How do you cover a patch of greasy side chains when it is ringed by charges that are costly to pull out of water? That was the problem posed by a mostly helical site on a DUF1456 family protein from Pectobacterium.

Here is the target: MTPEELQAWQERMGLTPKAAAEQLGVSLATYYGYLSGKNRNTGKPVSMDRQTALACAALEAGLMPIGGAAATDAEERRRTVNLGLLASALNLNRKELAGIVTLGGLKTSASQADRWLRSESSKKGYAHITDDQFHAFCVGLKPWLDVNEGES

And here is the starting minibinder, 63 residues forming two helices: FRRRRRRRSRRIIERLRLLLMFAQFVLYAIGDNGGDDDDEAYAAAAAIRSFINDAQRVYHYLQ

A model of the two together, with the target as the first chain:
Amino acid sequence: MTPEELQAWQERMGLTPKAAAEQLGVSLATYYGYLSGKNRNTGKPVSMDRQTALACAALEAGLMPIGGAAATDAEERRRTVNLGLLASALNLNRKELAGIVTLGGLKTSASQADRWLRSESSKKGYAHITDDQFHAFCVGLKPWLDVNEGES
Amino acid sequence: FRRRRRRRSRRIIERLRLLLMFAQFVLYAIGDNGGDDDDEAYAAAAAIRSFINDAQRVYHYLQ
């Protein structure tokens, strides 16, 4: 599996690099190594093994690991649903969500925020919000409101 | 010096407070129906508790 094929897989799944790394069970640094084809710290070549390529295929087919880890996915799914409910109740759109999360310490595009708000059947992909991203939303909301309503 | 600024901010804080109050009421009403043996009530309570937890995290940082 080439770096280009991995990038295309990540986009089809609607995943952040961090979420893709988590679903594959690798570190974010390892995942970026796969995307670049080399270790960023050493510069040595890195290639995806057959096991990782098969994991990408299984995840795209909606398959769960044997033995199951559904509790973690259920927690992130529930939090993502809760985010959608909160955004609706607070009248926040995808651009505003992205701005809030960015102010909270995690750079986030409007496209990433839109993937949180889509239905799970979306053709462009759907992504769960991570706990770190949700924490950034919590932290960033007040300063975001102050900036957008703080002009006198 | 503070005036009638942050109308959206005040409205958001008020909405969130009301959502939390409502969710707590619904959670209480589910528990009042006689315990944990009802699978549908158990699932609803878990979902509401999860929402309350996430909403309380947001509210904490607004104060």

Every structure and effect that follows was computed, and none was measured at the bench.

## Design 1

We began with R8A, R57S and V58I. The binder's R8 had formed a salt bridge with target E96, R57 another with target D131, and V58 had rested against target F134, F137 and C138. On a quick computational pass, the trio seemed to hurt binding badly. No reliable complex emerged, so lost charge pairing was only a plausible explanation.

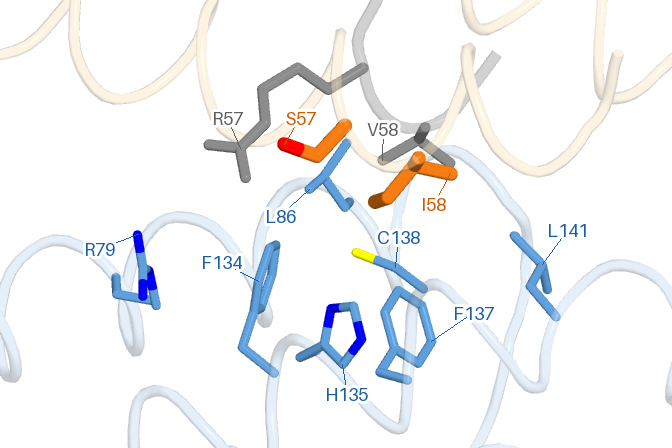
V58I and R57S, with old side chains gray and new ones orange, beside target residues in blue, including R79, F134 and F137. These views use one predicted model apiece and draw its polar contacts as dashes; the description keeps to bonds found in a majority of the models.

## Design 2

Next, on the starting binder, came R15F, A47M and R57Q. R15 had hydrogen-bonded to the backbone of target A89, A47 had grazed target R78, and R57 had paired with target D131. The set was predicted to be detrimental to binding. All three new side chains touched the target, but those polar links vanished, as did R8's to target N91 and E96. Packing apparently did not repay the loss.

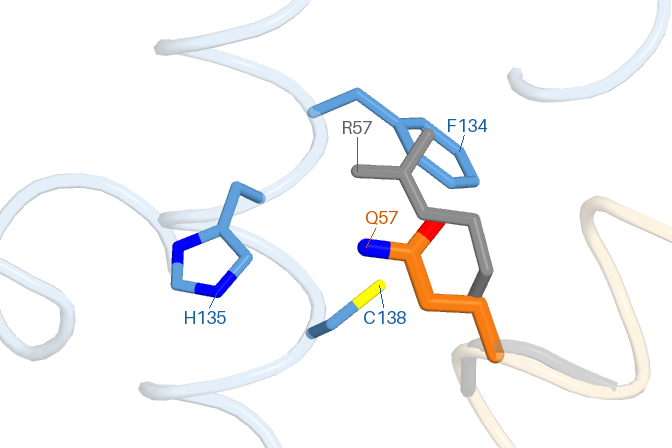
R57Q beside target F134, H135 and C138.

## Design 3

Then came S9T, A55T and Y61F. S9 had hydrogen-bonded to target E149, A55 had brushed target L86, and Y61 had covered target H135, C138 and V139. Introducing these increased the predicted affinity, making this the best design so far, and all three were carried forward. T9 kept its bonds and reached target L145, T55 settled against target L86, and F61 kept the ring's partners. Threonine's extra bulk may have filled small gaps, though no substitution was tested alone.

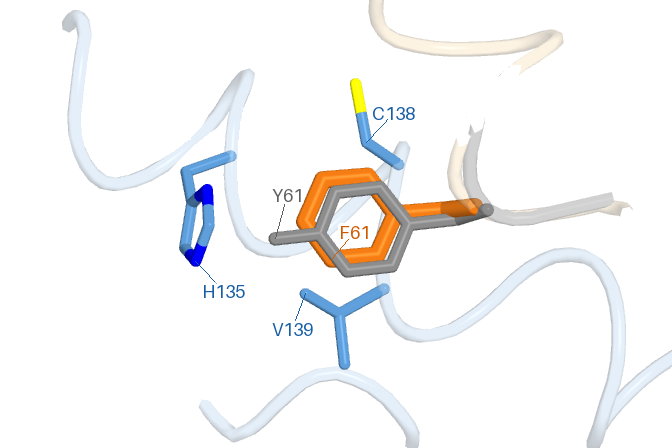
Y61F against target H135, C138 and V139.

## Design 4

This design combined D39Y, S50G, R57M and F61M. D39 had no steady partner, S50 had hydrogen-bonded to target N82, R57 had paired with target D131, and F61 had lain over target H135. In the model, the combination seemed to hurt binding. The binder shifted, G50 hardly reached the target, and the methionines touched target C138 but neither D131 nor H135. Flexible chains were probably poor replacements for a charge and a ring.

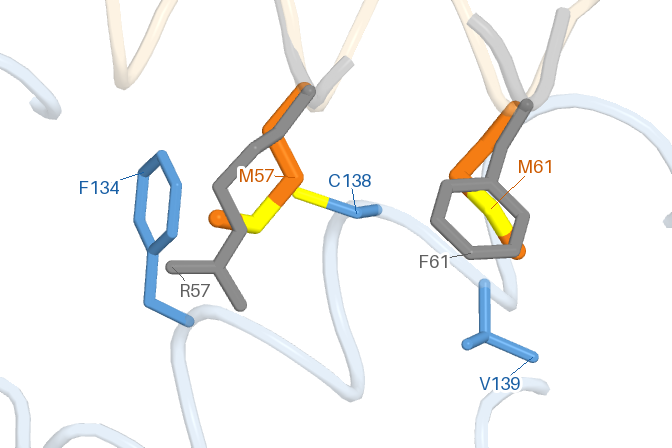
F61M and R57M near target F134, C138 and V139.

## Design 5

A47Y, F51L and T55R all fell on the second helix, where A47 had skimmed target R78, F51 had covered target N82, L85 and L86, and T55 had shared that last leucine. Together they were predicted to be severely detrimental to binding. There was no trustworthy pose to inspect, but a long, charged arginine may have fitted badly beside target L86.

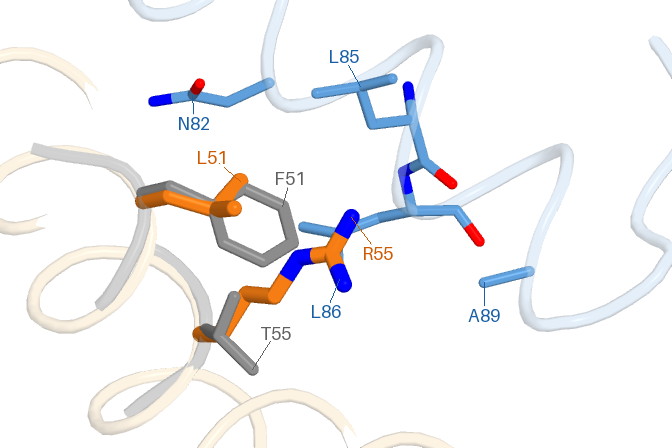
F51L and T55R near target N82, L85 and L86.

## Design 6

Of Y42R, R49E and S50A, only the last altered a steady contact: S50 had leaned on target R78 and hydrogen-bonded to target N82. Introducing them left the modelled affinity about unchanged, and they were not kept. A50 still met target R78, suggesting that the serine's hydrogen bonds were dispensable.

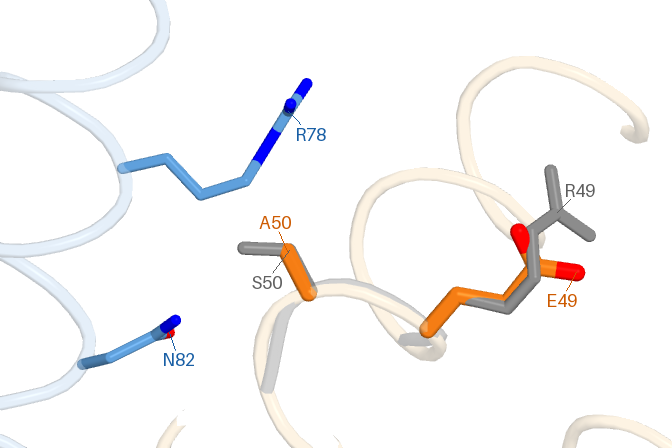
S50A and R49E with target R78 and N82.

## Design 7

Next were R6S, Y42N and D54S. R6 had formed a salt bridge with target D146, and D54 one with target R79, while Y42 had no steady partner. At first computed glance, these seemed to hurt binding. S54 still bonded to target N82, but both bridges disappeared, the binder moved, and R8 let go of target N91 and E96. The charge pairs may have helped hold the helices in register.

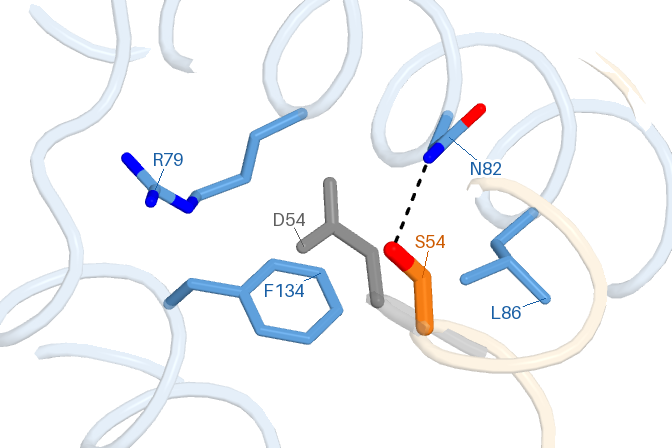
D54S among target R79, N82, L86 and F134.

## Design 8

Here the substitutions were R5H, R49M, D54F and L62A. The arginines had made little or no contact, whereas D54 had engaged target R79 and N82, and L62 had rested on target L141 and K142. The prediction was strongly unfavorable for binding, with no dependable pose. A bulky ring in a polar spot and a shortened leucine were both reasonable suspects.

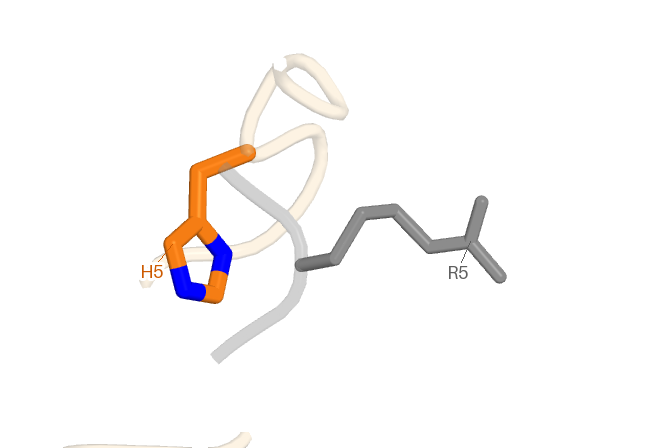
R5H, with no target residue near enough to draw.

## Design 9

R5M, R8V and Y42H followed. R5 had grazed target E149 and Y42 had no regular contact, but R8 had linked target N91, E96, W144, L145 and E149. Introducing these decreased the predicted affinity. V8 touched only target E149, and T9 lost a hydrogen bond there, although R6 gained a salt bridge. A short, uncharged valine presumably could not reproduce arginine's network.

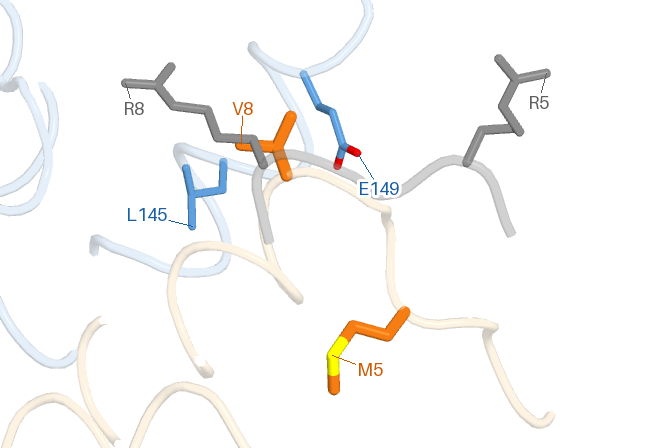
R8V and R5M near target L145 and E149.

## Design 10

This design carried F51W, D54A, F61V and Q63F. F51 had covered target L85 and L86, D54 had paired with target R79, F61 had met target H135, and Q63 had brushed target K142. Computationally, they seemed to hurt binding greatly. No convincing complex formed, perhaps because several contacts along one helix were disturbed at once.

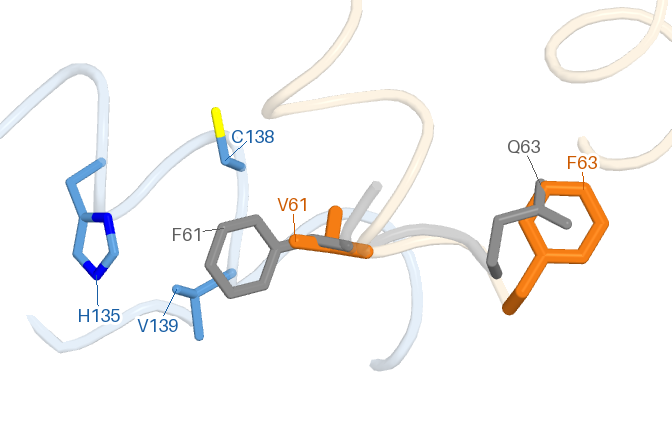
F61V and Q63F near target H135, C138 and V139.

## Design 11

Then came R6N, Y42S and T55Y. R6 had paired with target D146, Y42 had no lasting contact, and T55 had sat against target L86. Applied to this binder, they were predicted to be highly detrimental to binding, leaving the pose uncertain. As in design 5, a large residue at 55 may have crowded the interface, though neither design isolated it.

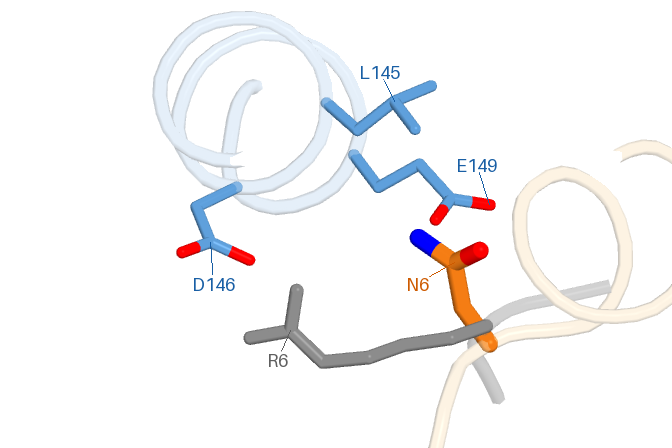
R6N near target L145, D146 and E149.

## Design 12

Y42M, A47G and R49M changed residues whose only contact was A47's light touch on target R78. They left the computed affinity essentially unchanged and were set aside. G47 kept that touch and neither methionine found a steady partner, so there was probably little to gain or lose.

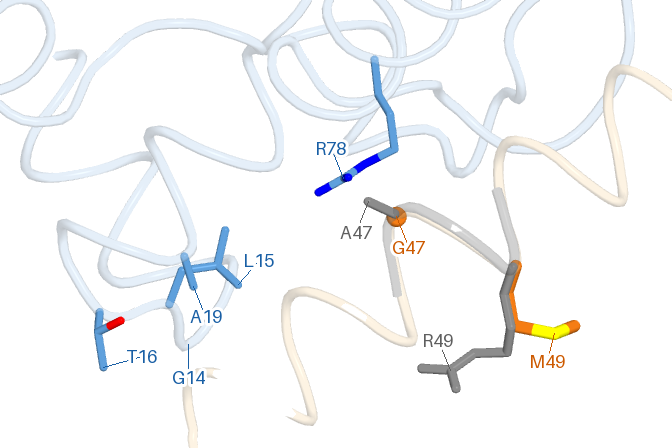
R49M and A47G near target G14, T16 and R78.

## Design 13

Next came A47Q, R49N, F51N and R57Q. A47 had skimmed target R78, R49 had no steady partner, F51 had covered target L85 and L86, and R57 had paired with target D131. In the model, these seemed to hurt binding. The pose shifted, and Q47 and N51 both hydrogen-bonded to target N82, but N51 missed the leucines and Q57 lacked the salt bridge. New hydrogen bonds apparently could not compensate.

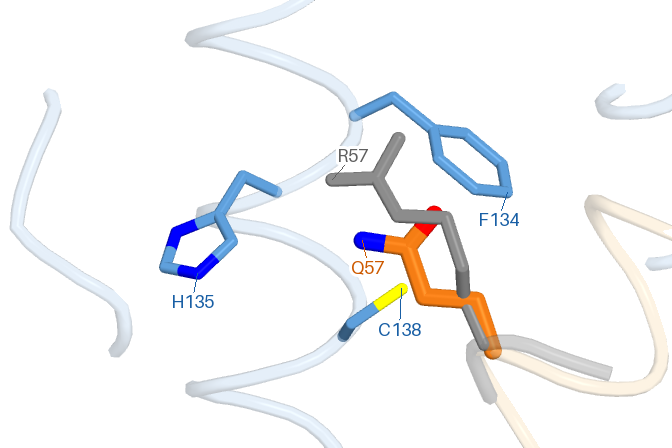
R57Q alongside target F134, H135 and C138.

## Design 14

L19Y, D54P and F61I replaced residues that had touched target A89, R79 and H135, respectively, among others. The set was predicted to be very damaging to binding, and no reliable pose emerged. Proline lacks both aspartate's charge and the backbone NH that a helix uses, making it a likely contributor.

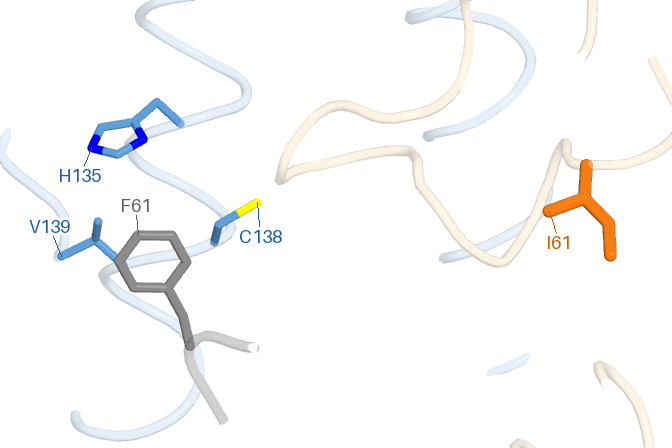
F61I beside target H135, C138 and V139.

## Design 15

This design combined R8H, F51L, V58L and F61L. R8 had held target N91 and E96, F51 had covered target L85 and L86, V58 had touched target F137, and F61 had met target H135. Introducing the four sharply decreased the predicted affinity. In a shifted pose, L58 added target L86, C138 and L141, but the other three lost the partners just named. Those losses probably outweighed the local gain.

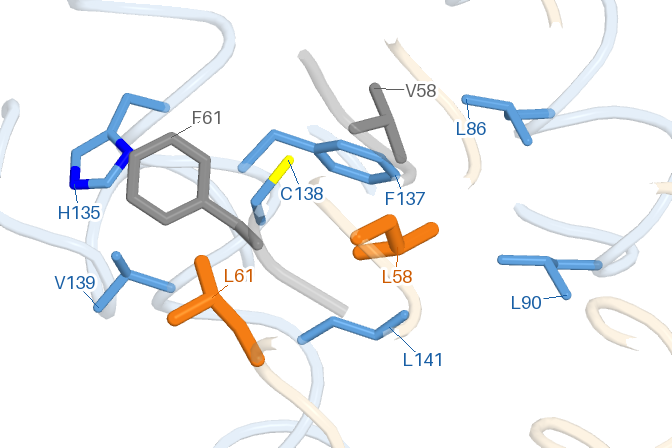
V58L and F61L among target L86, F137, C138 and L141.

## Design 16

R8K, R49Y and R57N came next. R8 and R57 had formed salt bridges with target E96 and D131, while R49 had no regular partner. On a quick computational pass, they seemed to hurt binding severely, and the pose was unresolved. Lysine keeps the charge but lacks arginine's flat hydrogen-bonding group; that difference, or the charge lost at 57, might have been responsible.

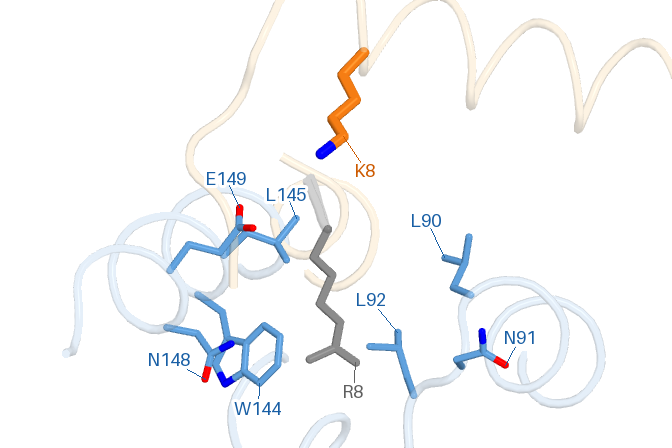
R8K near target N91, W144, L145 and E149.

## Design 17

Among Y42F, R49K and F51L, only F51 had been engaged, against target N82, L85 and L86. The set was predicted to be roughly neutral for binding and was not kept. L51 retained target N82 and L85, so a smaller hydrophobic residue apparently sufficed. That pointed toward the accompanying substitutions in designs 5 and 15.

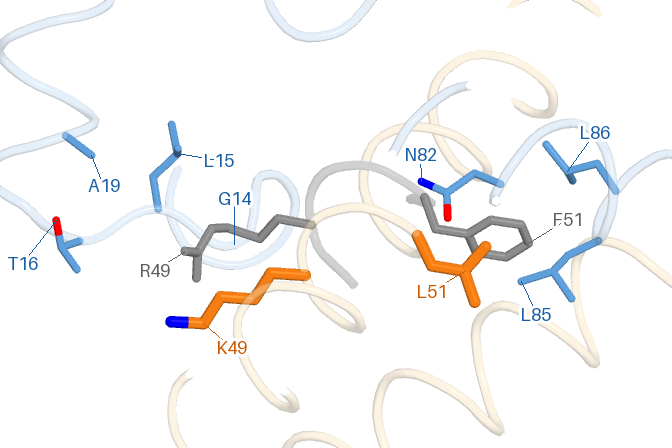
F51L and R49K with target N82, L85 and L86.

## Design 18

L18F, Y28R and G31E lay in the first helix and D36P in the loop, and none of the old residues had steadily touched the target. Introducing them increased the predicted affinity, and all four were carried forward in the best design so far. The new residues made no steady contact either, although V58 regained target C138. The contacts hardly explained the gain; a better-organized binder fold was one possibility.

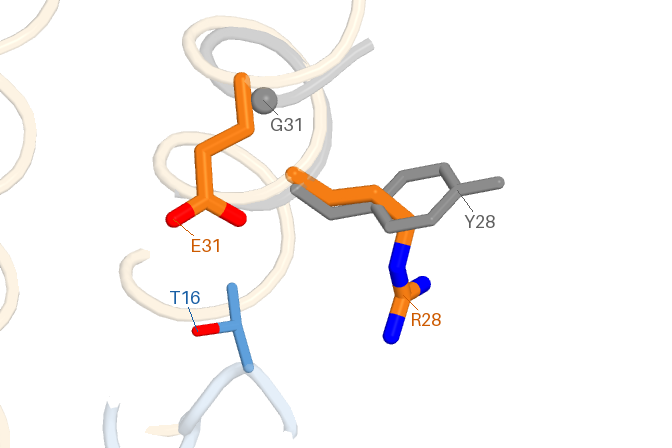
G31E and Y28R with target T16.

## Design 19

Then came E31H, F51K and I52R. E31 and I52 had no steady target partners, while F51 had covered target N82, L85 and L86. In the model, these seemed to hurt binding badly, yielding no credible complex. A charge against those leucines would be costly, and I52R might also have disturbed the binder's own packing.

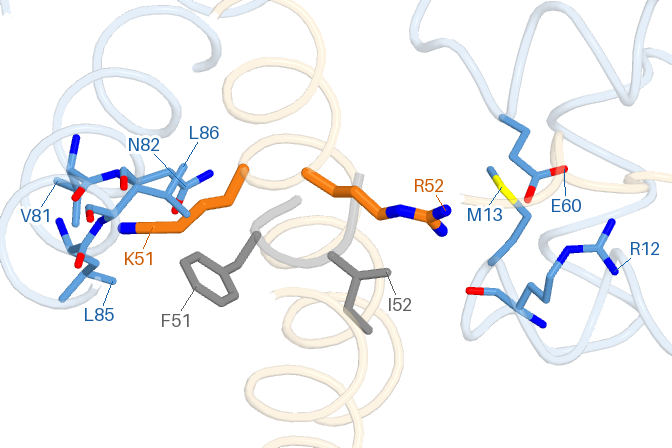
F51K and I52R near target M13, N82, L85 and L86.

## What the predictions favored

The best overall was design 18, carrying S9T, L18F, Y28R, G31E, D36P, A55T and Y61F: FRRRRRRRTRRIIERLRFLLMFAQFVLRAIEDNGGPDDDEAYAAAAAIRSFINDTQRVYHFLQ

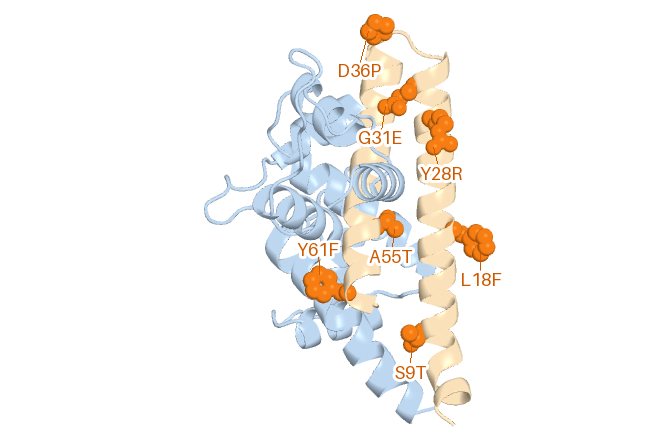
The final complex, with the target pale blue, the binder pale orange and side chains changed from the start as orange spheres.

On the binder's first helix, the predictions favored arginine at 8, reaching target N91 and E96, and a small hydroxyl-bearing residue at 9 for target E149. Binder I12 and L16 covered target L90, though neither was varied.

On the second helix, they favored phenylalanine or leucine at 51, a compact residue at 55, and aspartate at 54 and arginine at 57 to pair with target R79 and D131. V58, an aromatic ring at 61 and L62 completed the hydrophobic face. Positions 42 and 49 tolerated varied chemistry, and 50 accepted alanine.

Because substitutions always came in groups, each preference remained an inference. Still, the predictions consistently disfavored designs that replaced R8, removed the charges at 54 or 57, put polar side chains at 51 or bulky ones at 55, or gave up the ring at 61.